A histidine sat on a strand of the target, between a proline and a second histidine, facing the sheet of a 78-residue minibinder. The target was a ubiquitin-like domain-containing protein from Blepharisma stoltei, possibly just one domain of it.

Target sequence: MASVCFIFPNSSQKLEAEISGELTIRSVKQDLLSKRWPQDQISREKVDSLRFFCMGKELQDDQKLRDYSLPDTNVPIPIHVHIIKTSITRPESHGDGKWCCSCQMF

Starting binder: NNHLLKKYELEVEILRGNELIQFTVPASSKLGRRIIRLFAKNPKNRKLIYKEEGFAAVSLILKDGTKLYLYIYEVEEQ

Computed backbone of the complex, before any changes:
């Protein structure tokens, strides 16, 4: 078990948690969204994905928290949560896809 | 560029051994500018971890082994 503190930008709330080092980062993100999502943040339905930054590293989904050799600190280890939002305006996208890989579709 | 800094905050982490100090300052403040300058003046020991519009993560290792982690966030307007 590792003692961590999730830090959200533009929020005074910090979320302390005990996280098993055996969990993948993907599972930690899913648990945060499904079970621990702060009430002062955007609705979880508007979240496309999360990025985690910890002690100068980005935590990768397919790795485990224990894989990062995090220091034994006197306080919960900060994990910075960067939220990638779902585009609300995406339903306005054209069907023709001008400059994407579908440029051959008319 | 002090006018560009007005829209950013810094989350600063200082690790010395196993002692971690964390605080937040506006990037445009005196302390914020001093921290940015410290990172700017130390390119050899500075690493860019991640950068996108509105967010960046940077690390710096000082000569005495002190590690600094800097997270730069764009401030949302009300």
């Amino acid at each position: 078990m590792a003692s961590v503190c999730f830090i959200f930008p533009n929020s005074s709330q910090k979320l302390e948690a005990e996280i098993s080092g055996e969990l993948t980062i993907r599972s930690v993100k899913q648990d945060l969204l499904s079970k621990r999502w702060p009430q002062d943040q955007i609705s979880r339905e508007k979240v496309d994905s999360l990025r985690f930054f910890c002690m100068g590293k980005e935590l990768q989904d397919d790795q485990k928290l224990r894989d990062y050799s995090l220091p034994d600190t006197n306080v919960p280890i900060p994990i910075h949560v960067h939220i990638i939002k779902t585009s609300i305006t995406r339903p306005e996208s054209h069907g023709d896809g001008k400059w994407c890989c579908s440029c051959q579709m008319f | 560029n002090n006018h560009l800094l007005k829209k950013y905050e810094l989350e600063v982490e200082i690790l010395r051994g196993n002692e971690l100090i964390q605080f937040t300052v506006p990037a445009s403040s005196k302390l914020g500018r001093r921290i940015i300058r410290l990172f700017a003046k130390n390119p050899k020991n500075r690493k860019l971890i991640y950068k996108e519009e509105g967010f960046a993560a940077v690390s710096l290792i000082l000569k005495d082994g002190t590690k600094l982690y800097l997270y730069i966030y764009e401030v949302e307007e009300q």

All structures and changes in binding were computational predictions, unconfirmed by measurement. Each mutant was made from the parent sequence, the best design up to that point.

## Mutant 1: E11I

The E11I variant was predicted to bind the target far better. On the binder's first strand, Ile11 packed against the target's His80, as the glutamate had. A branched hydrocarbon favors strands and costs less to bury than a carboxylate, which may explain the gain despite two contacts lost elsewhere. This became the parent sequence.

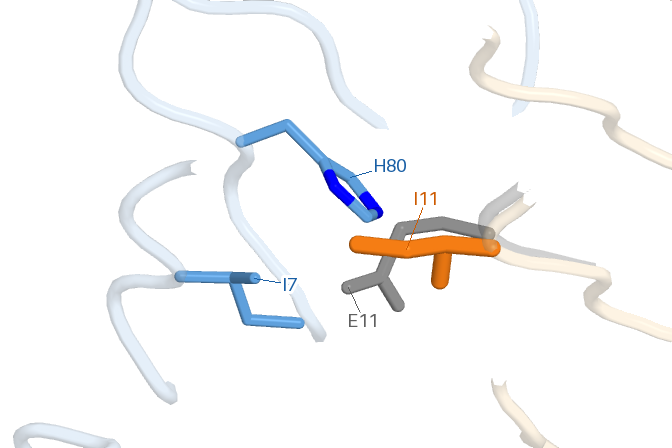
E11I beside the target's Ile7 and His80, with the old side chain gray, the new one orange and target residues blue. These views use one predicted model apiece and draw its polar contacts as dashes; only those that persist from model to model count as bonds in the text.

## Mutant 2: E19T

As for E19T, the binder ended up with about the same predicted binding. On strand 2, glutamate and threonine both only grazed the target's Asn74, so little was at stake. The parent stayed.

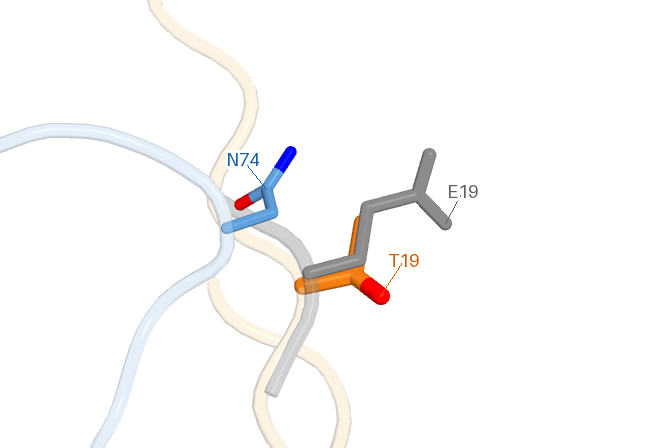
E19T near the target's Asn74.

## Mutant 3: E13A

Given E13A, the variant was expected to fall far short of the parent. The binder's Glu13, on strand 1, had packed against the target's Pro78 and His80 and hydrogen-bonded to that histidine. Alanine kept no stable contact, and the binder shifted. Glutamate's reach and polar tip probably helped anchor it, and Glu13 was retained.

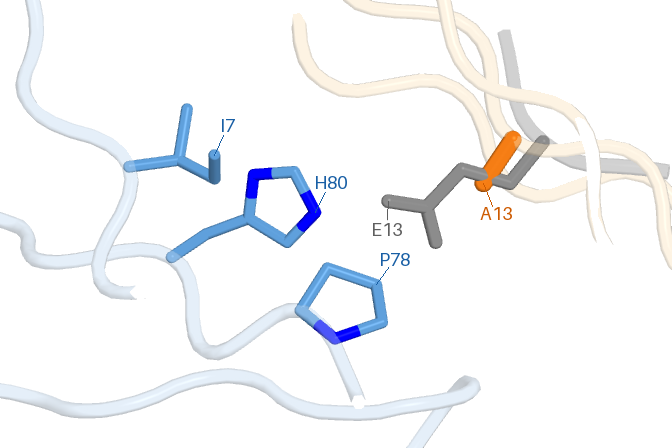
E13A with the target's Ile7, Pro78 and His80.

## Mutant 4: L15Q, Q22M, Y50R

The L15Q, Q22M, Y50R variant bound far worse in the model and was dropped. Binder residue 15 moved from the target's Pro71 to Met55, while residue 22 traded a hydrogen bond to Lys14 for packing on Ile7. On strand 3, the binder's Tyr50 had lain against the target's Arg51 and Phe53. Arginine kept Phe53 and formed a salt bridge with Glu58, but brought positive charge close to Arg51. Repulsion may have contributed, though no mutation was tested alone.

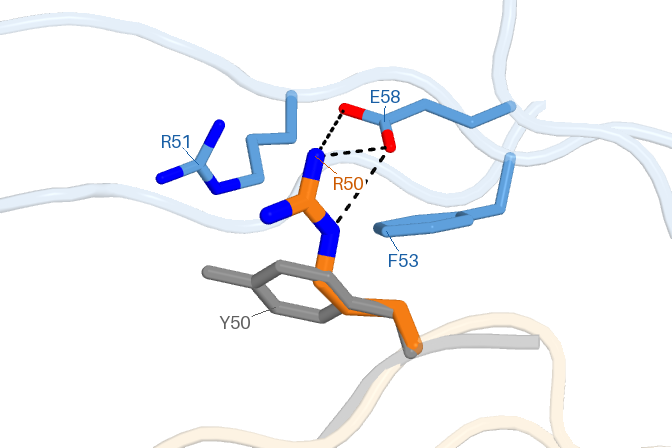
Y50R with the target's Arg51, Phe53 and Glu58, the old binder overlaid on the new pose.

## Mutant 5: E19R

With E19R, the binder was predicted to bind about as well as before. Arginine merely brushed the target's Asn74, so even reversing the charge seemed unimportant here. The parent was unchanged.

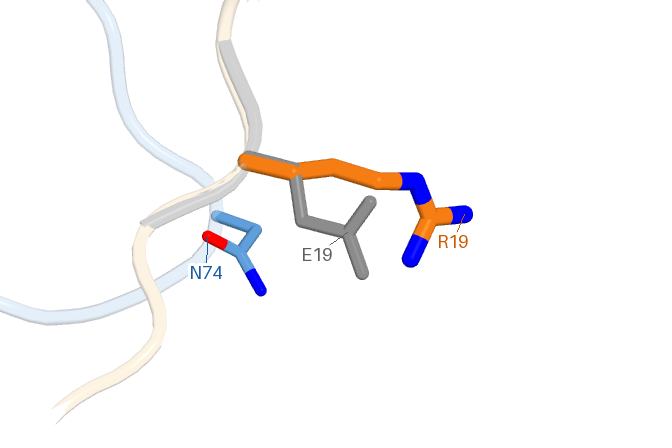
E19R near the target's Asn74.

## Mutant 6: E19D, L20I, Y71L

Given E19D, L20I and Y71L, expected binding fell far below the parent's. No reliable pose emerged. In the parent, which was kept, Leu20 on strand 2 nestled among the target's Met55, Thr73, Val75 and Pro78, with a backbone hydrogen bond to Asn74. The binder's Tyr71, on strand 5, rested on the target's His80. Reshaping these contacts seemed likelier to matter than changing peripheral residue 19.

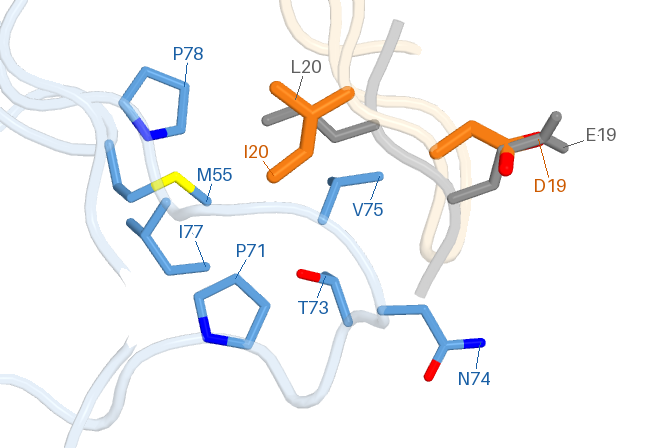
L20I and E19D with target residues including Met55, Asn74, Val75 and Pro78.

## Mutant 7: E13D, L20Q, Y71K

The E13D, L20Q, Y71K variant was predicted to bind far worse and was discarded. It could not be placed with confidence. The mutations shortened one partner of the target's His80, swapped another's ring for a flexible cation, and made the binder's well-packed residue 20 polar. Any of these could have hurt.

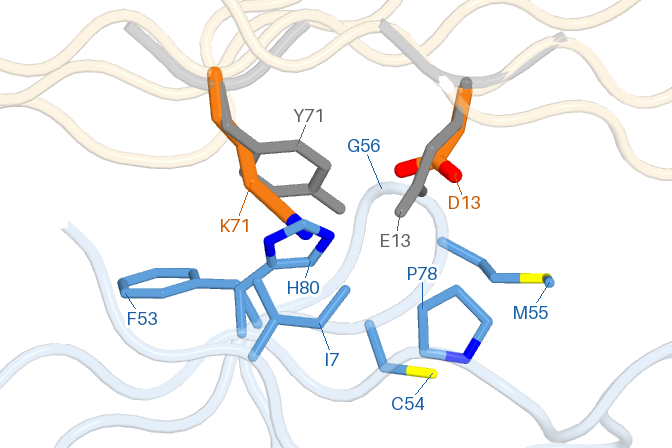
Y71K and E13D, overlaid on the earlier pose, with target residues including Phe53, Pro78 and His80.

## Mutant 8: N18R, L20P, Y69N

As for N18R, L20P and Y69N, computed binding ended up far worse. The binder shifted, and its residues 18 and 20 both lost backbone hydrogen bonds to the target's Asn74. Proline lacks an amide hydrogen and suits strands poorly, making it a plausible but unproven cause. The binder's Asn69 also touched only the target's Gly56, whereas tyrosine had covered Met55 too. The parent stood.

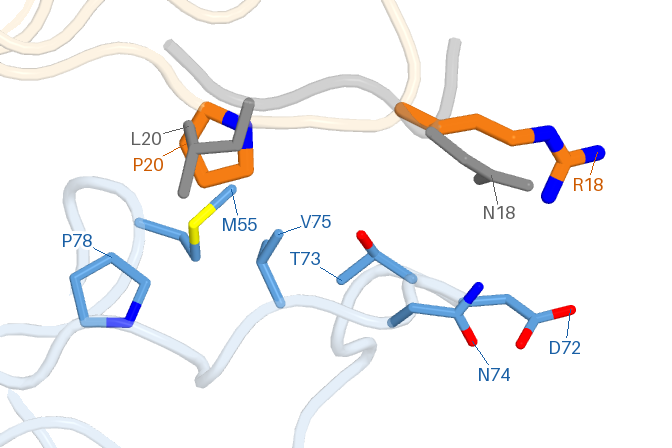
L20P and N18R with target residues including Asp72, Asn74 and Pro78.

## Mutant 9: S59E

Given S59E, the variant was expected to fall short of the parent, and it was set aside. On strand 4, both side chains scarcely reached the target's Gly56, so local contacts did not explain the decline. Elsewhere, some contacts formed while the binder's Ile49 lost the target's Phe53.

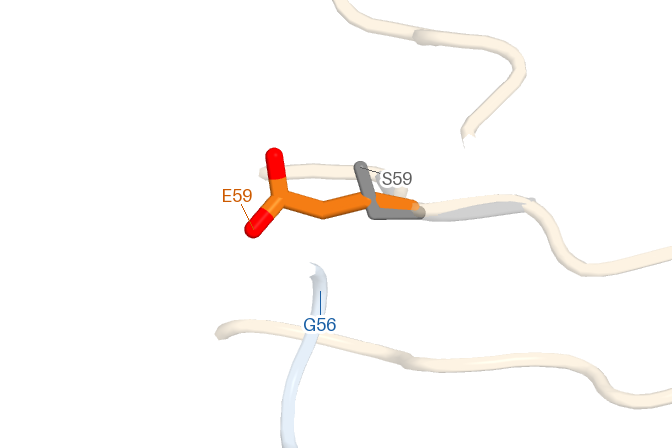
S59E near the target's Gly56, the old binder overlaid on the new pose.

## Mutant 10: E52S, Y69Q, Y71F

The E52S, Y69Q, Y71F variant bound far worse by prediction and was not kept. The binder's Ser52 still hydrogen-bonded to the target's His82 but no longer packed on it. Its Gln69 added hydrogen bonds to the backbone of the target's Met55 and Gly56, and its Phe71 touched the target's Phe53 as well as His80. These contacts offered no clear reason for so large a drop.

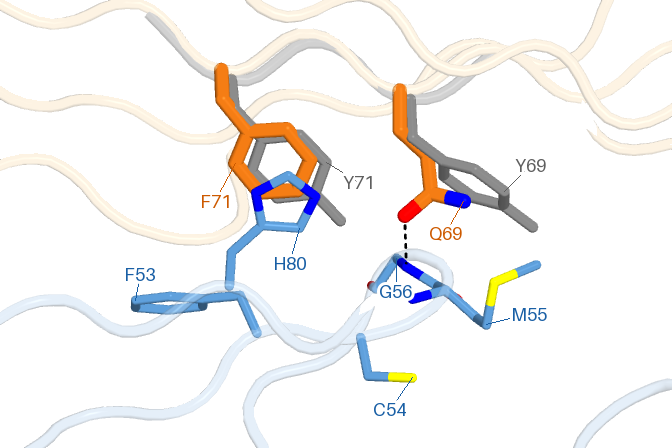
Y71F and Y69Q with target residues including Phe53, Met55, Gly56 and His80.

## Mutant 11: E52D

With E52D, the binder ended up with better predicted binding. On strand 3, aspartate preserved the hydrogen bond to the target's His82, gave up packing there, and added a backbone hydrogen bond to Trp99. The binder's Arg46, Val58 and Ile72 also met the target's terminal Phe106. The shorter acid may have helped accommodate the target's tail. This became the parent.

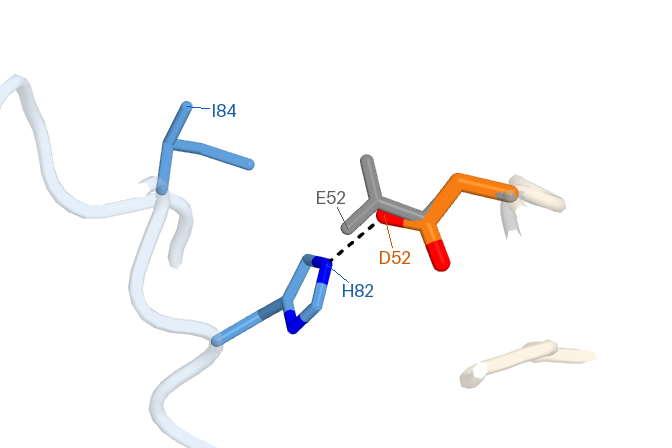
E52D with the target's His82 and Ile84, the old binder overlaid on the new pose.

## Mutant 12: Q22N, I49L, D52L

Given Q22N, I49L and D52L, the variant was expected to trail the parent by far, and it was dropped. The binder's Asn22 lost glutamine's hydrogen bond to the target's Lys14. Neither leucine held a lasting contact, giving up the target's Phe53 and Gly56 at binder position 49, and His82 and Trp99 at 52. The pose moved and the binder's Tyr50 lost its packing, suggesting that strand 3 had disengaged.

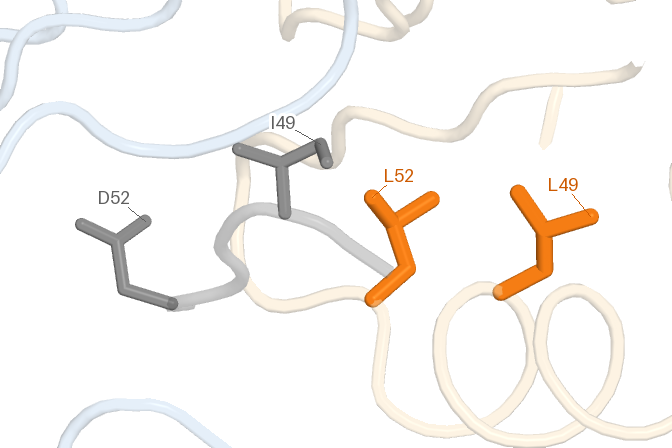
I49L and D52L, the old binder overlaid on the new pose, with no target residue close enough to draw.

## Mutant 13: E19T

The E19T variant of the updated parent was predicted to bind about as well. Threonine, like glutamate, only skimmed the target's Asn74, and the mutation was not carried forward.

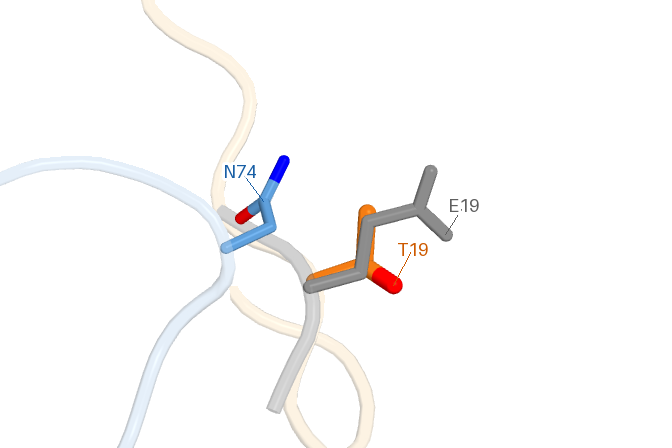
E19T beside the target's Asn74.

## Mutant 14: A56S, Y73S, E74K

As for A56S, Y73S and E74K, modelled binding improved. On strand 4, the binder's Ala56 had packed on the target's Trp99, whereas serine hydrogen-bonded to the backbone of Met105. On strand 5, the binder's Ser73 and Lys74 maintained packing on the target's Pro9 and a backbone hydrogen bond to Asn10, respectively. The target's Phe106 gained the binder's Leu5 and Tyr8 as partners, losing Arg46 and Val58. A better-seated tail was one possible explanation, but no single mutation could be credited. All three entered the parent.

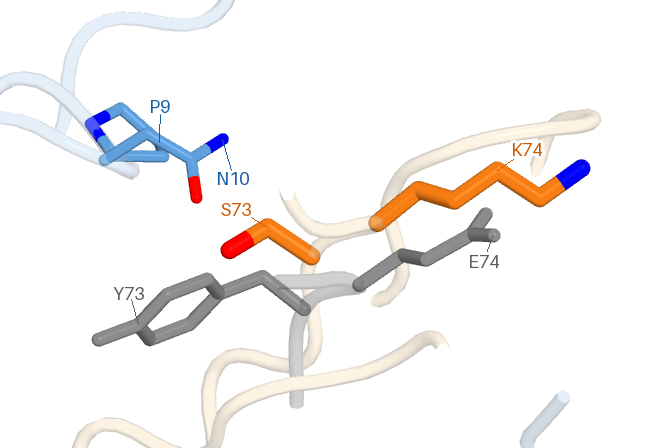
Y73S and E74K with the target's Pro9 and Asn10.

## Mutant 15: Q22D

Given Q22D, the variant was expected to bind less well than the parent, which was retained. On strand 2, a hydrogen bond to the target's Lys14 became a salt bridge, while the binder's Tyr71 lost its hydrogen bond to the target's Met55 backbone. The ion pair may not have repaid the cost of removing water from the charges.

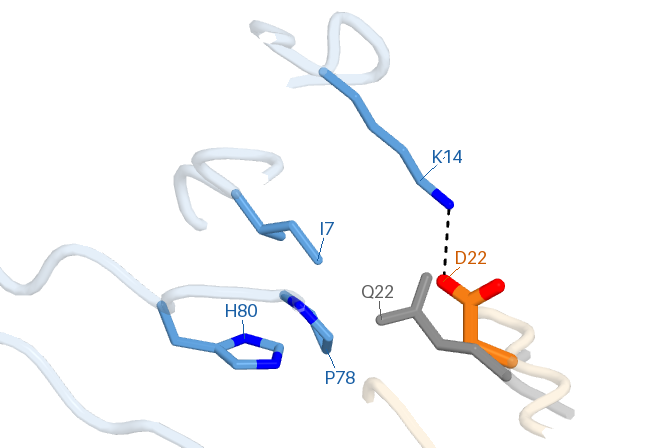
Q22D with the target's Ile7, Lys14, Pro78 and His80.

## Mutant 16: E13A, Y50M, F55M

The E13A, Y50M, F55M variant was predicted to bind far worse and was rejected. It yielded no dependable pose. The binder's Tyr50 and Phe55 had both packed on the target's Phe53 and His82, and flexible methionines might have replaced those rings poorly. However, E13A alone had already caused a large predicted loss.

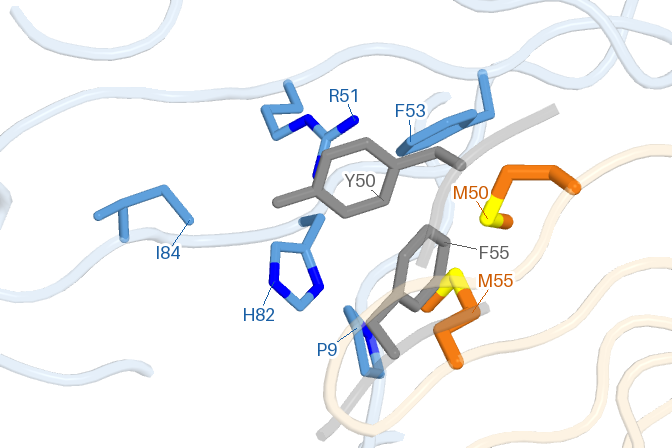
Y50M and F55M with the target's Pro9, Arg51, Phe53, His82 and Ile84.

## What the predictions favored

The best design carried E11I, E52D, A56S, Y73S and E74K, and was predicted to bind far better than the start, with a confidently modelled interface.

Final binder: NNHLLKKYELIVEILRGNELIQFTVPASSKLGRRIIRLFAKNPKNRKLIYKDEGFSAVSLILKDGTKLYLYISKVEEQ

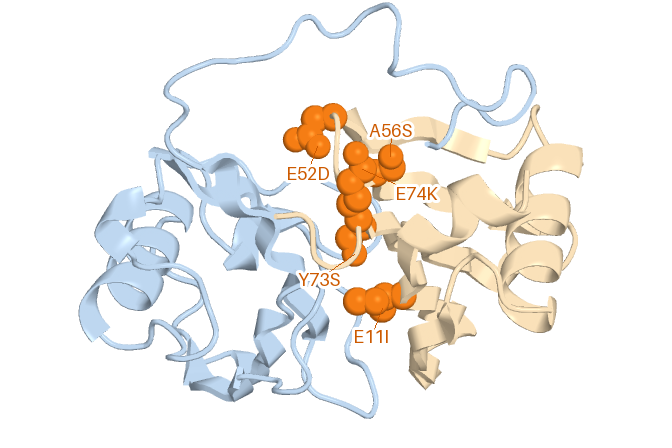
The final complex, target pale blue and binder pale orange, with side chains that differ from the start as orange spheres.

Around the target's His80, the predictions favored a branched hydrophobe at binder position 11 and a long, hydrogen-bonding glutamate at 13. They preferred aspartate to glutamate at 52, facing the target's His82, and neutral glutamine to aspartate at 22, facing Lys14. Binder position 19 tolerated varied side chains.

Evidence from combined mutations more tentatively supported keeping the binder's Leu20, Ile49 and aromatic residues 50, 55, 69 and 71, along with its backbone bonds to the target's Asn74. Ser56, Ser73 and Lys74 were favored as a set, in a binder that also packed against the target's Met105 and Phe106.

The predictions argued against alanine at binder position 13 and glutamate at 59 and, less certainly, against proline at 20 or a positive charge beside the target's Arg51.